The chemical problem at this site was how to cover a mixed surface: aromatic and aliphatic side chains on helices, interspersed with charged groups and bordered by loops with exposed backbone. The target was a carboxymuconolactone decarboxylase-like domain-containing protein, and the binder was a helical minibinder of 91 residues.

Target sequence: MTHFNRLNLAALAAEGYNGMAAVETYLHGALDLKLLSLVKLRVSQINGCAFCLHMHYEEALKAGDTPARLNLLPAWEESRMFSEKERAALIWAEALTHIATDRAEDETYAEVKAHFTDKEMSDLTIAIAMINAWNRIAISMRFLHANDKPTE

Starting binder: SDEEIEEEIRELIEELFELVKDDPGISQAIENIERFIQNGDDSTALFFIMFEINNYLASSDEEDEYYTEEEYELLKELYEKVKERMDRRSQ

Here is the predicted structure of the unmutated complex.
């Protein structure tokens, strides 16, 4: 791999980029931060975004999560360390990330919705869409995380 | 030394603003970062600082109308100071 970083979206598409940043401000005021970081991390795992994995792992730790629990996140269904509300959010995150095949069917929606108010469900849906958008930007623009140095 | 970190963050942000004030898009990006810092949302601030650092790296073959080397160094310093503040607050 010999080329990193592609386009400067903040300069070239400033209004669009800043609109996305404003949505992040909204979400951090609207959702529990531990839940939000967990969802962002899971979506970033599915999409394979190293930049976002690095950033949201640190975010999750600062929100009170633990390395042990986060290590289990790819297999959350097999673990009892995730609350019913967290499990519902993860179901939704996976369904929407796989939208091309999963289609957010009525049964899935009803199962998830049982754990959230209408407002929480709306905000969660926006949060999942936004992390998918950030993953796509970071991957396609070849972003490096803060510690992304060649190994010896 | 919490007060020193806060002062250093403020000074770095003000210096960045002075250097980028004639570019509305870049100025808005720094304003967004400042807002997250002022709200105590350090992890989100770090995310957007790294986004801007990657934006500098992307412009290496372009006309010098994005970030200068001086601005890039300030962004890196800001990252380190906000990271330090975040680490202290999690204690």
């Amino acid at each position: 791999m010999t080329h990193f970083n592609r386009l400067n979206l903040a300069a070239l598409a400033a209004e669009g980029y800043n609109g996305m940043a404003a949505v992040e401000t909204y979400l951090h005021g609207a959702l529990d931060l531990k839940l939000l970081s967990l969802v962002k991390l899971r979506v970033s795992q599915i999409n394979g975004c190293a930049f976002c994995l690095h950033m949201h792992y640190e975010e999750a730790l600062k929100a009170g999560d633990t390395p042990a629990r986060l290590n289990l996140l790819p297999a959350w269904e097999e673990s009892r360390m995730f609350s019913e509300k967290e499990r519902a959010a993860l179901i939704w995150a996976e369904a929407l990330t796989h939208i091309a095949t999963d289609r957010a069917e009525d049964e899935t929606y009803a199962e998830v919705k049982a754990h959230f108010t209408d407002k929480e469900m709306s905000d969660l849906t926006i949060a999942i869409a936004m992390i998918n958008a950030w993953n796509r930007i970071a991957i396609s623009m070849r972003f490096l995380h803060a510690n992304d140095k060649p190994t010896e | 030394s919490d007060e020193e970190i806060e002062e250093e963050i403020r000074e770095l942000i003000e210096e960045l603003f002075e250097l980028v004030k004639d570019d509305p898009g870049i100025s808005q990006a720094i304003e967004n970062i400042e807002r997250f810092i002022q709200n105590g949302d350090d992890s989100t601030a770090l995310f957007f600082i790294m986004f801007e650092i990657n934006n500098y790296l992307a412009s290496s073959d372009e006309e010098d109308e994005y970030y200068t080397e001086e601005e890039y160094e300030l962004l890196k310093e800001l990252y380190e100071k906000v990271k330090e503040r975040m680490d202290r607050r999690s204690q």

All structures and binding effects described here came from computation, not measurement. In each round a script altered the baseline, meaning the best design so far, and the variant was compared with it.

Round 1 tested F48P in the binder's third helix, where Phe48 lay against the target's Tyr17, Ala21, Glu24 and Trp134. In this binder, F48P was predicted to reduce binding sharply. The variant could not be placed reliably on the target. Proline removes both the aromatic ring and a backbone NH, so it probably cost contact surface and disturbed the helix.

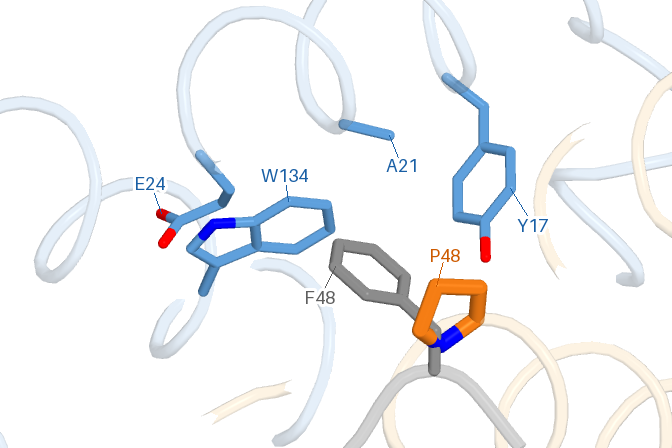
F48P superimposed on the earlier pose, with the old side chain gray, the new one orange, and target Tyr17, Ala21, Glu24 and Trp134 blue. Throughout, dashed lines are the polar contacts of just the one model drawn; the text follows the consensus of the predictions, so the two can differ.

Round 2 made Y67F at a binder loop residue with no consistent target contact. The variant was expected to gain affinity, and it became the baseline. Phe67 also stayed off the target, although the backbone of binder Gly25 gained a hydrogen bond to target Asn18. The contacts did not explain why removing this hydroxyl helped.

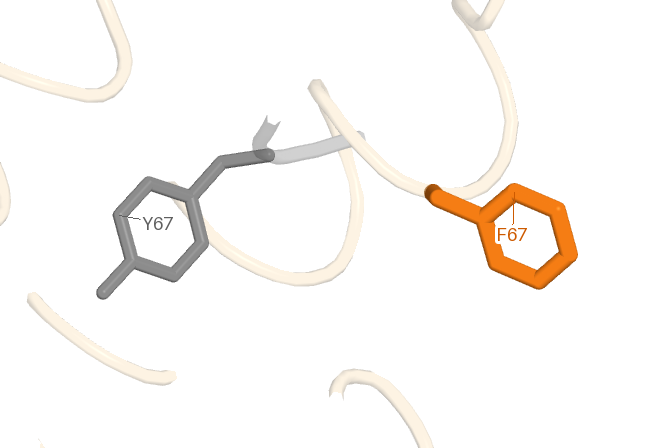
Y67F, with the earlier binder superimposed on the variant's pose and no target residue near enough to draw.

Round 3 introduced A58H in the third helix, where Ala58 nestled against the target loop from Asn5 to Asn8. By prediction, the variant probably bound less strongly. His58 reached only Arg6, and binder Gly25 and Asn55 lost their backbone hydrogen bonds to the target. The ring seemed too bulky for so close an approach.

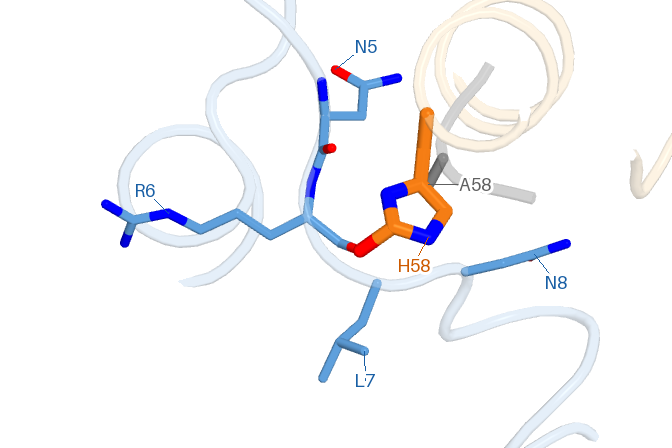
A58H beside target Asn5, Arg6, Leu7 and Asn8.

Round 4 tried F48W, replacing the ring that touched target Ala21, Glu24 and Trp134 in the baseline. Predicted binding trailed the baseline by a wide margin, and no dependable pose emerged. Tryptophan is aromatic too, but its larger indole presumably did not fit the space.

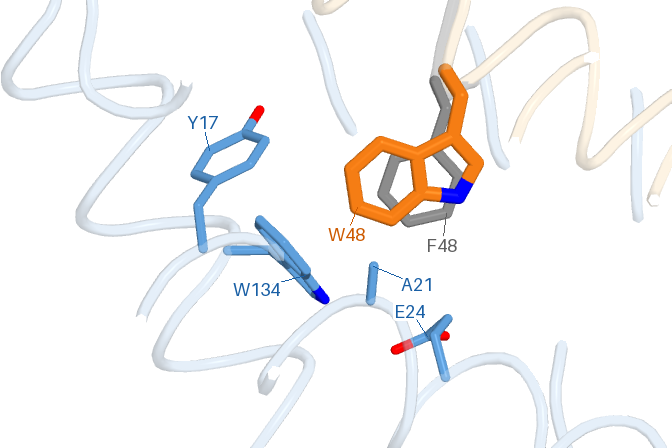
F48W with target Tyr17, Ala21, Glu24 and Trp134.

Round 5 placed A58M at the alanine facing the target's Asn5 to Asn8 stretch. The substitution was computed to reduce binding. Met58 retained Asn5 and Arg6 but not Leu7 or Asn8, and neighboring binder Leu57 lost target Asn5. Even a flexible chain appeared to hold the helix away from the loop.

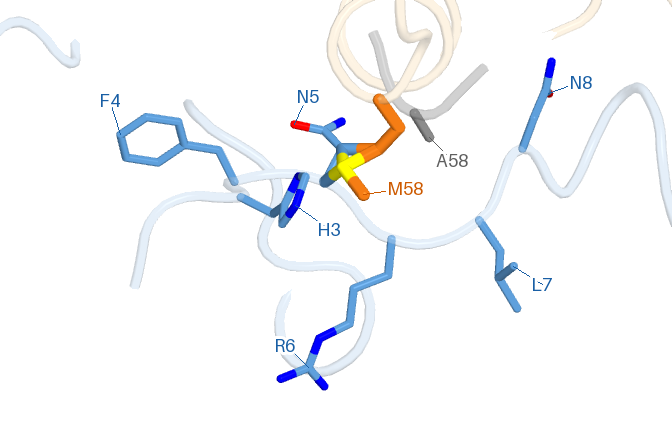
A58M along the target segment from His3 to Asn8.

Round 6 examined A58T, again replacing the methyl group that met this loop. The variant was expected to lose affinity. Thr58 kept target Asn5, Arg6 and Leu7 but missed Asn8. As with histidine and methionine, the contact between binder Phe51 and the target or hydrogen bonds elsewhere suffered. All three results suggested little room beyond alanine, and threonine's branching also suits helices poorly.

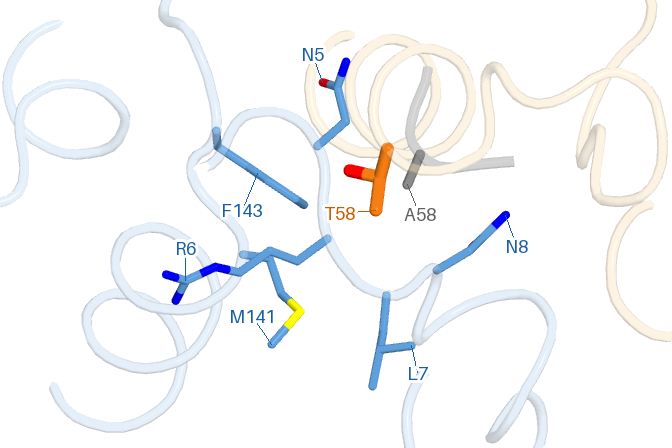
A58T near target Asn5 to Asn8, Met141 and Phe143.

Round 7 made N55A in the third helix, where Asn55 touched target Asn8 and formed a hydrogen bond with it involving backbone. In the model, the variant probably bound about as strongly, and the baseline stayed. Ala55 merely grazed target Asn8 and Ala10, suggesting that the amide had contributed little overall.

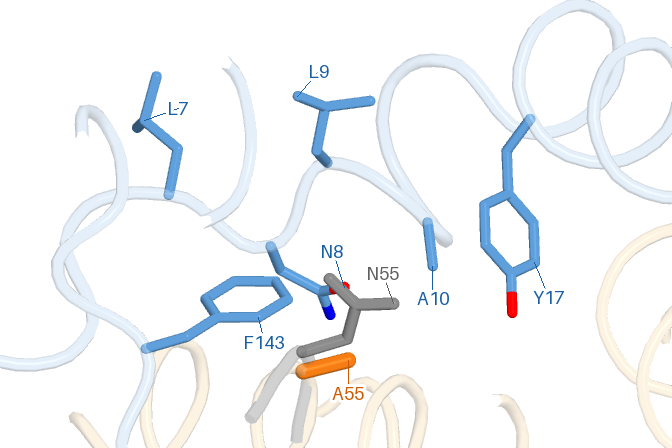
N55A with target Leu7 to Ala10, Tyr17 and Phe143.

Round 8 tested F51R. The binder's Phe51 sat among the target's Tyr17, Trp134, Ile137, Phe143 and its own Phe51. Predicted binding fell far behind the baseline, with no trustworthy arrangement of the complex. Burying a charged guanidinium in this largely nonpolar pocket would likely cost hydration without supplying a partner charge.

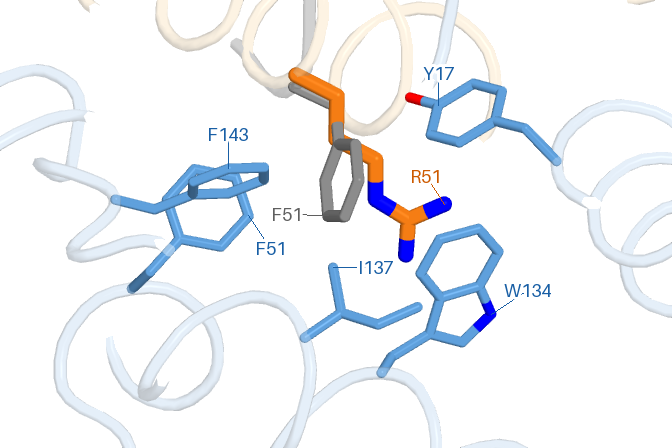
F51R among target Tyr17, Phe51, Trp134, Ile137 and Phe143.

Round 9 introduced D41L in the loop before the third helix, where Asp41 hydrogen-bonded to target His28. In this binder, D41L was predicted to weaken binding greatly, and the model found no convincing pose. Leucine cannot make that side-chain bond. Aspartate in such a place may also stabilize the start of the following helix.

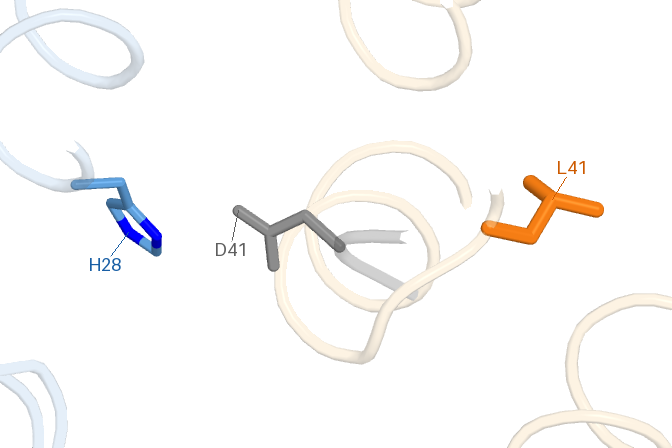
D41L superimposed on the earlier pose, beside target His28.

Round 10 tried F48H at the phenyl ring adjoining target Ala21, Glu24 and Trp134. The variant was expected to lose affinity. His48 touched Trp134 and hydrogen-bonded to Tyr17 but no longer covered Ala21 or Glu24. A small flat ring apparently preserved the pose, while the polar bond did not repay the lost surface.

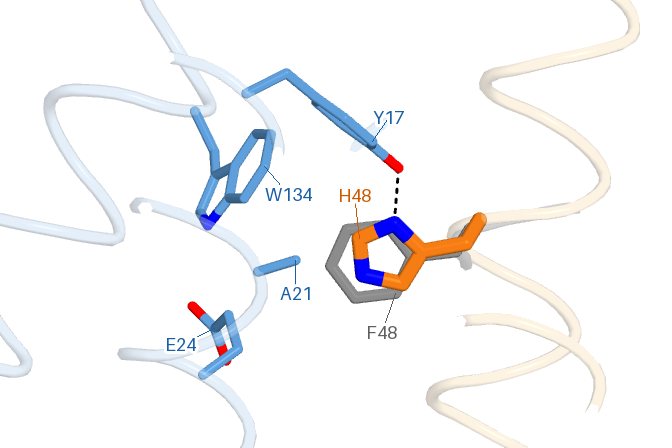
F48H facing target Tyr17, Ala21, Glu24 and Trp134.

Round 11 put F48L against the same target patch around Ala21 and Trp134. According to the calculation, the variant probably bound far less strongly. Its position on the target was unresolved. Hydrophobicity alone seemed insufficient, and the series pointed to a flat ring of phenylalanine's size.

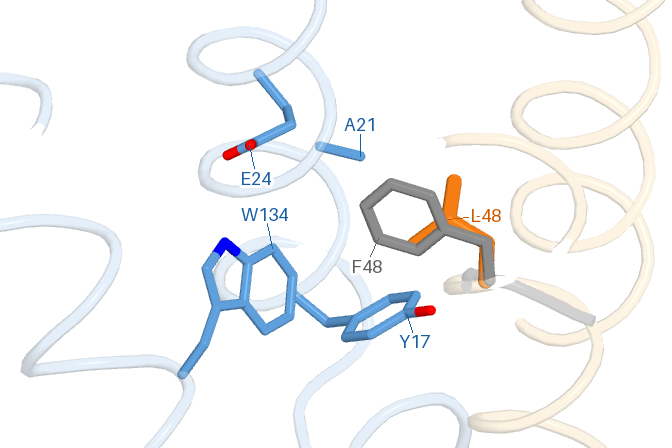
F48L with target Tyr17, Ala21, Glu24 and Trp134.

Round 12 made N55F at the asparagine whose target partner was Asn8. Predicted binding surpassed the baseline, and the substitution was carried forward. Phe55 gave up the hydrogen bond but spread over target Asn8, Leu9, Ala10, Tyr17 and Phe143. It probably filled a hydrophobic recess that both asparagine and alanine had left open.

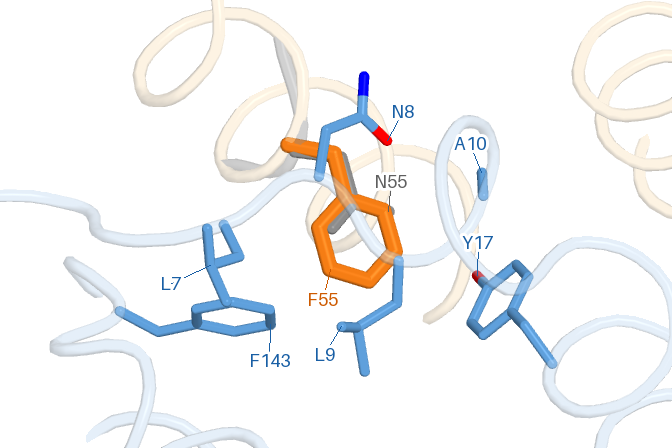
N55F among target Leu7 to Ala10, Tyr17 and Phe143.

Round 13 combined F48L/E52N in the third helix. Phe48 had covered target Tyr17, Ala21, Glu24 and Trp134, while Glu52 hydrogen-bonded to Tyr17. The pair was computed to reduce binding. Leu48 only brushed Tyr17 and Trp134, and the shorter Asn52 lost the hydrogen bond. The drop was milder than for F48L alone, but the baseline now carried Phe55, so the effect of E52N could not be separated.

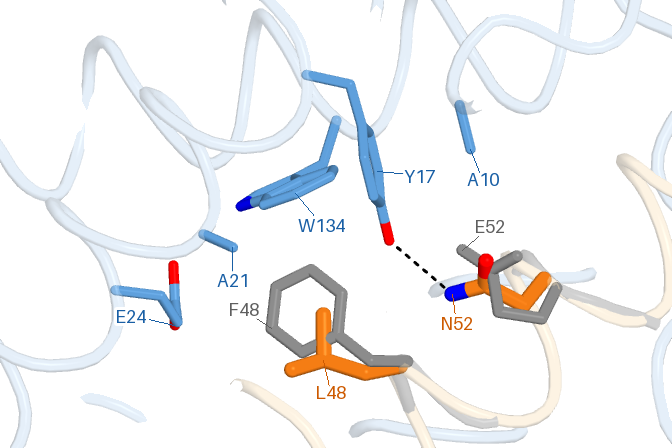
F48L/E52N near target Ala10, Tyr17, Ala21, Glu24 and Trp134.

Round 14 paired L46A/F47M in the same helix. Leu46 had only skimmed target Met55, whereas Phe47 met target Phe51, Met55, His56 and Trp134. The variant was expected to gain affinity and became the baseline. Ala46 remained marginal, and Met47 touched only Met55. Elsewhere, binder Asn32 and Phe36 reached target Ala21 and Glu24, and binder Ser59 hydrogen-bonded to target Asn8. Less bulk may have let the binder settle differently, though this round could not credit either substitution alone.

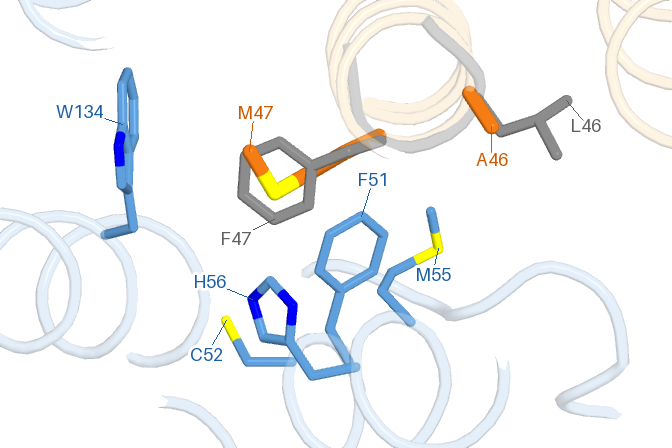
L46A/F47M beside target Phe51, Cys52, Met55, His56 and Trp134.

Round 15 tested I26L in the second helix, where Ile26 contacted target Ala10 and Ala11. By prediction, the variant probably bound more strongly, and it was kept. Leu26 had no persistent target contact, while binder Met50 regained target Met55. Leucine's greater preference for helices may have helped, but the contacts offered no clear explanation.

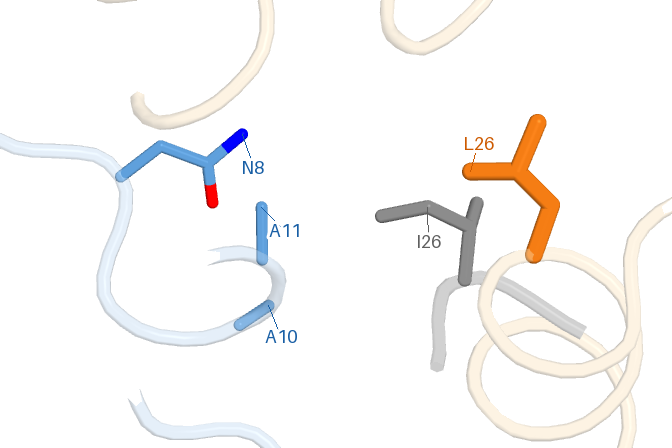
I26L near target Asn8, Ala10 and Ala11.

Round 16 made M47F at the methionine resting on target Met55, with Ala46 and Leu26 left in place. Predicted binding trailed the baseline by a large margin. Phe47 recovered target Phe51, His56 and Trp134, but binder Phe36 lost target Glu24, and the hydrogen bonds from binder Asn39 to target His28 and from binder Ser59 to target Asn8 disappeared. This reversal isolated methionine as the favored residue in this background. The rigid ring probably gained local contact at the expense of the wider fit.

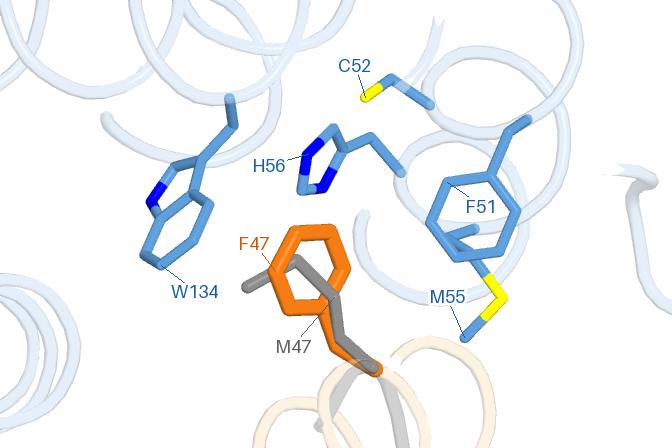
M47F with target Phe51, Cys52, Met55, His56 and Trp134.

The best design was therefore the one from round 15, carrying I26L/L46A/F47M/N55F/Y67F. Its predicted binding was far better than that of the starting binder, and its interface was modelled with confidence.

Final binder: SDEEIEEEIRELIEELFELVKDDPGLSQAIENIERFIQNGDDSTAAMFIMFEINFYLASSDEEDEYFTEEEYELLKELYEKVKERMDRRSQ

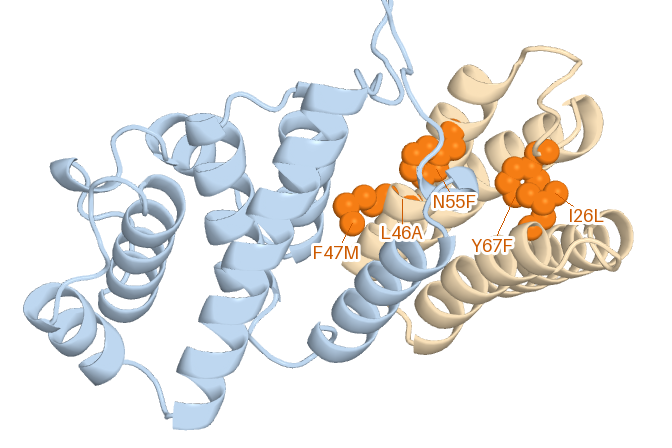
The final complex, with the target pale blue, the binder pale orange and side chains that differ from the start shown as orange spheres.

For this target, the predictions favored a helix presenting phenylalanines at binder positions 48, 51 and 55 to the hydrophobic surface around target Tyr17, Trp134 and Phe143. They also favored flexible methionine at 47 against target Met55, small alanine at 58 against the loop around target Asn5, and aspartate at 41 to hydrogen-bond with target His28. Leu26 and Phe67 were preferred for reasons that remained uncertain.

Polar contacts completed the modelled interface, including binder Asn32 with target Asn18, binder Ser43 with target Glu59, binder Glu52 with target Tyr17, binder Asn54 with target Asn5 and the Leu144 backbone, and binder Asp87 with target Lys62. None of these was tested alone. The predictions argued against proline, leucine or a differently sized ring at 48, arginine at 51, leucine at 41, added bulk at 58, and phenylalanine at 47, even though that ring touched more of the target.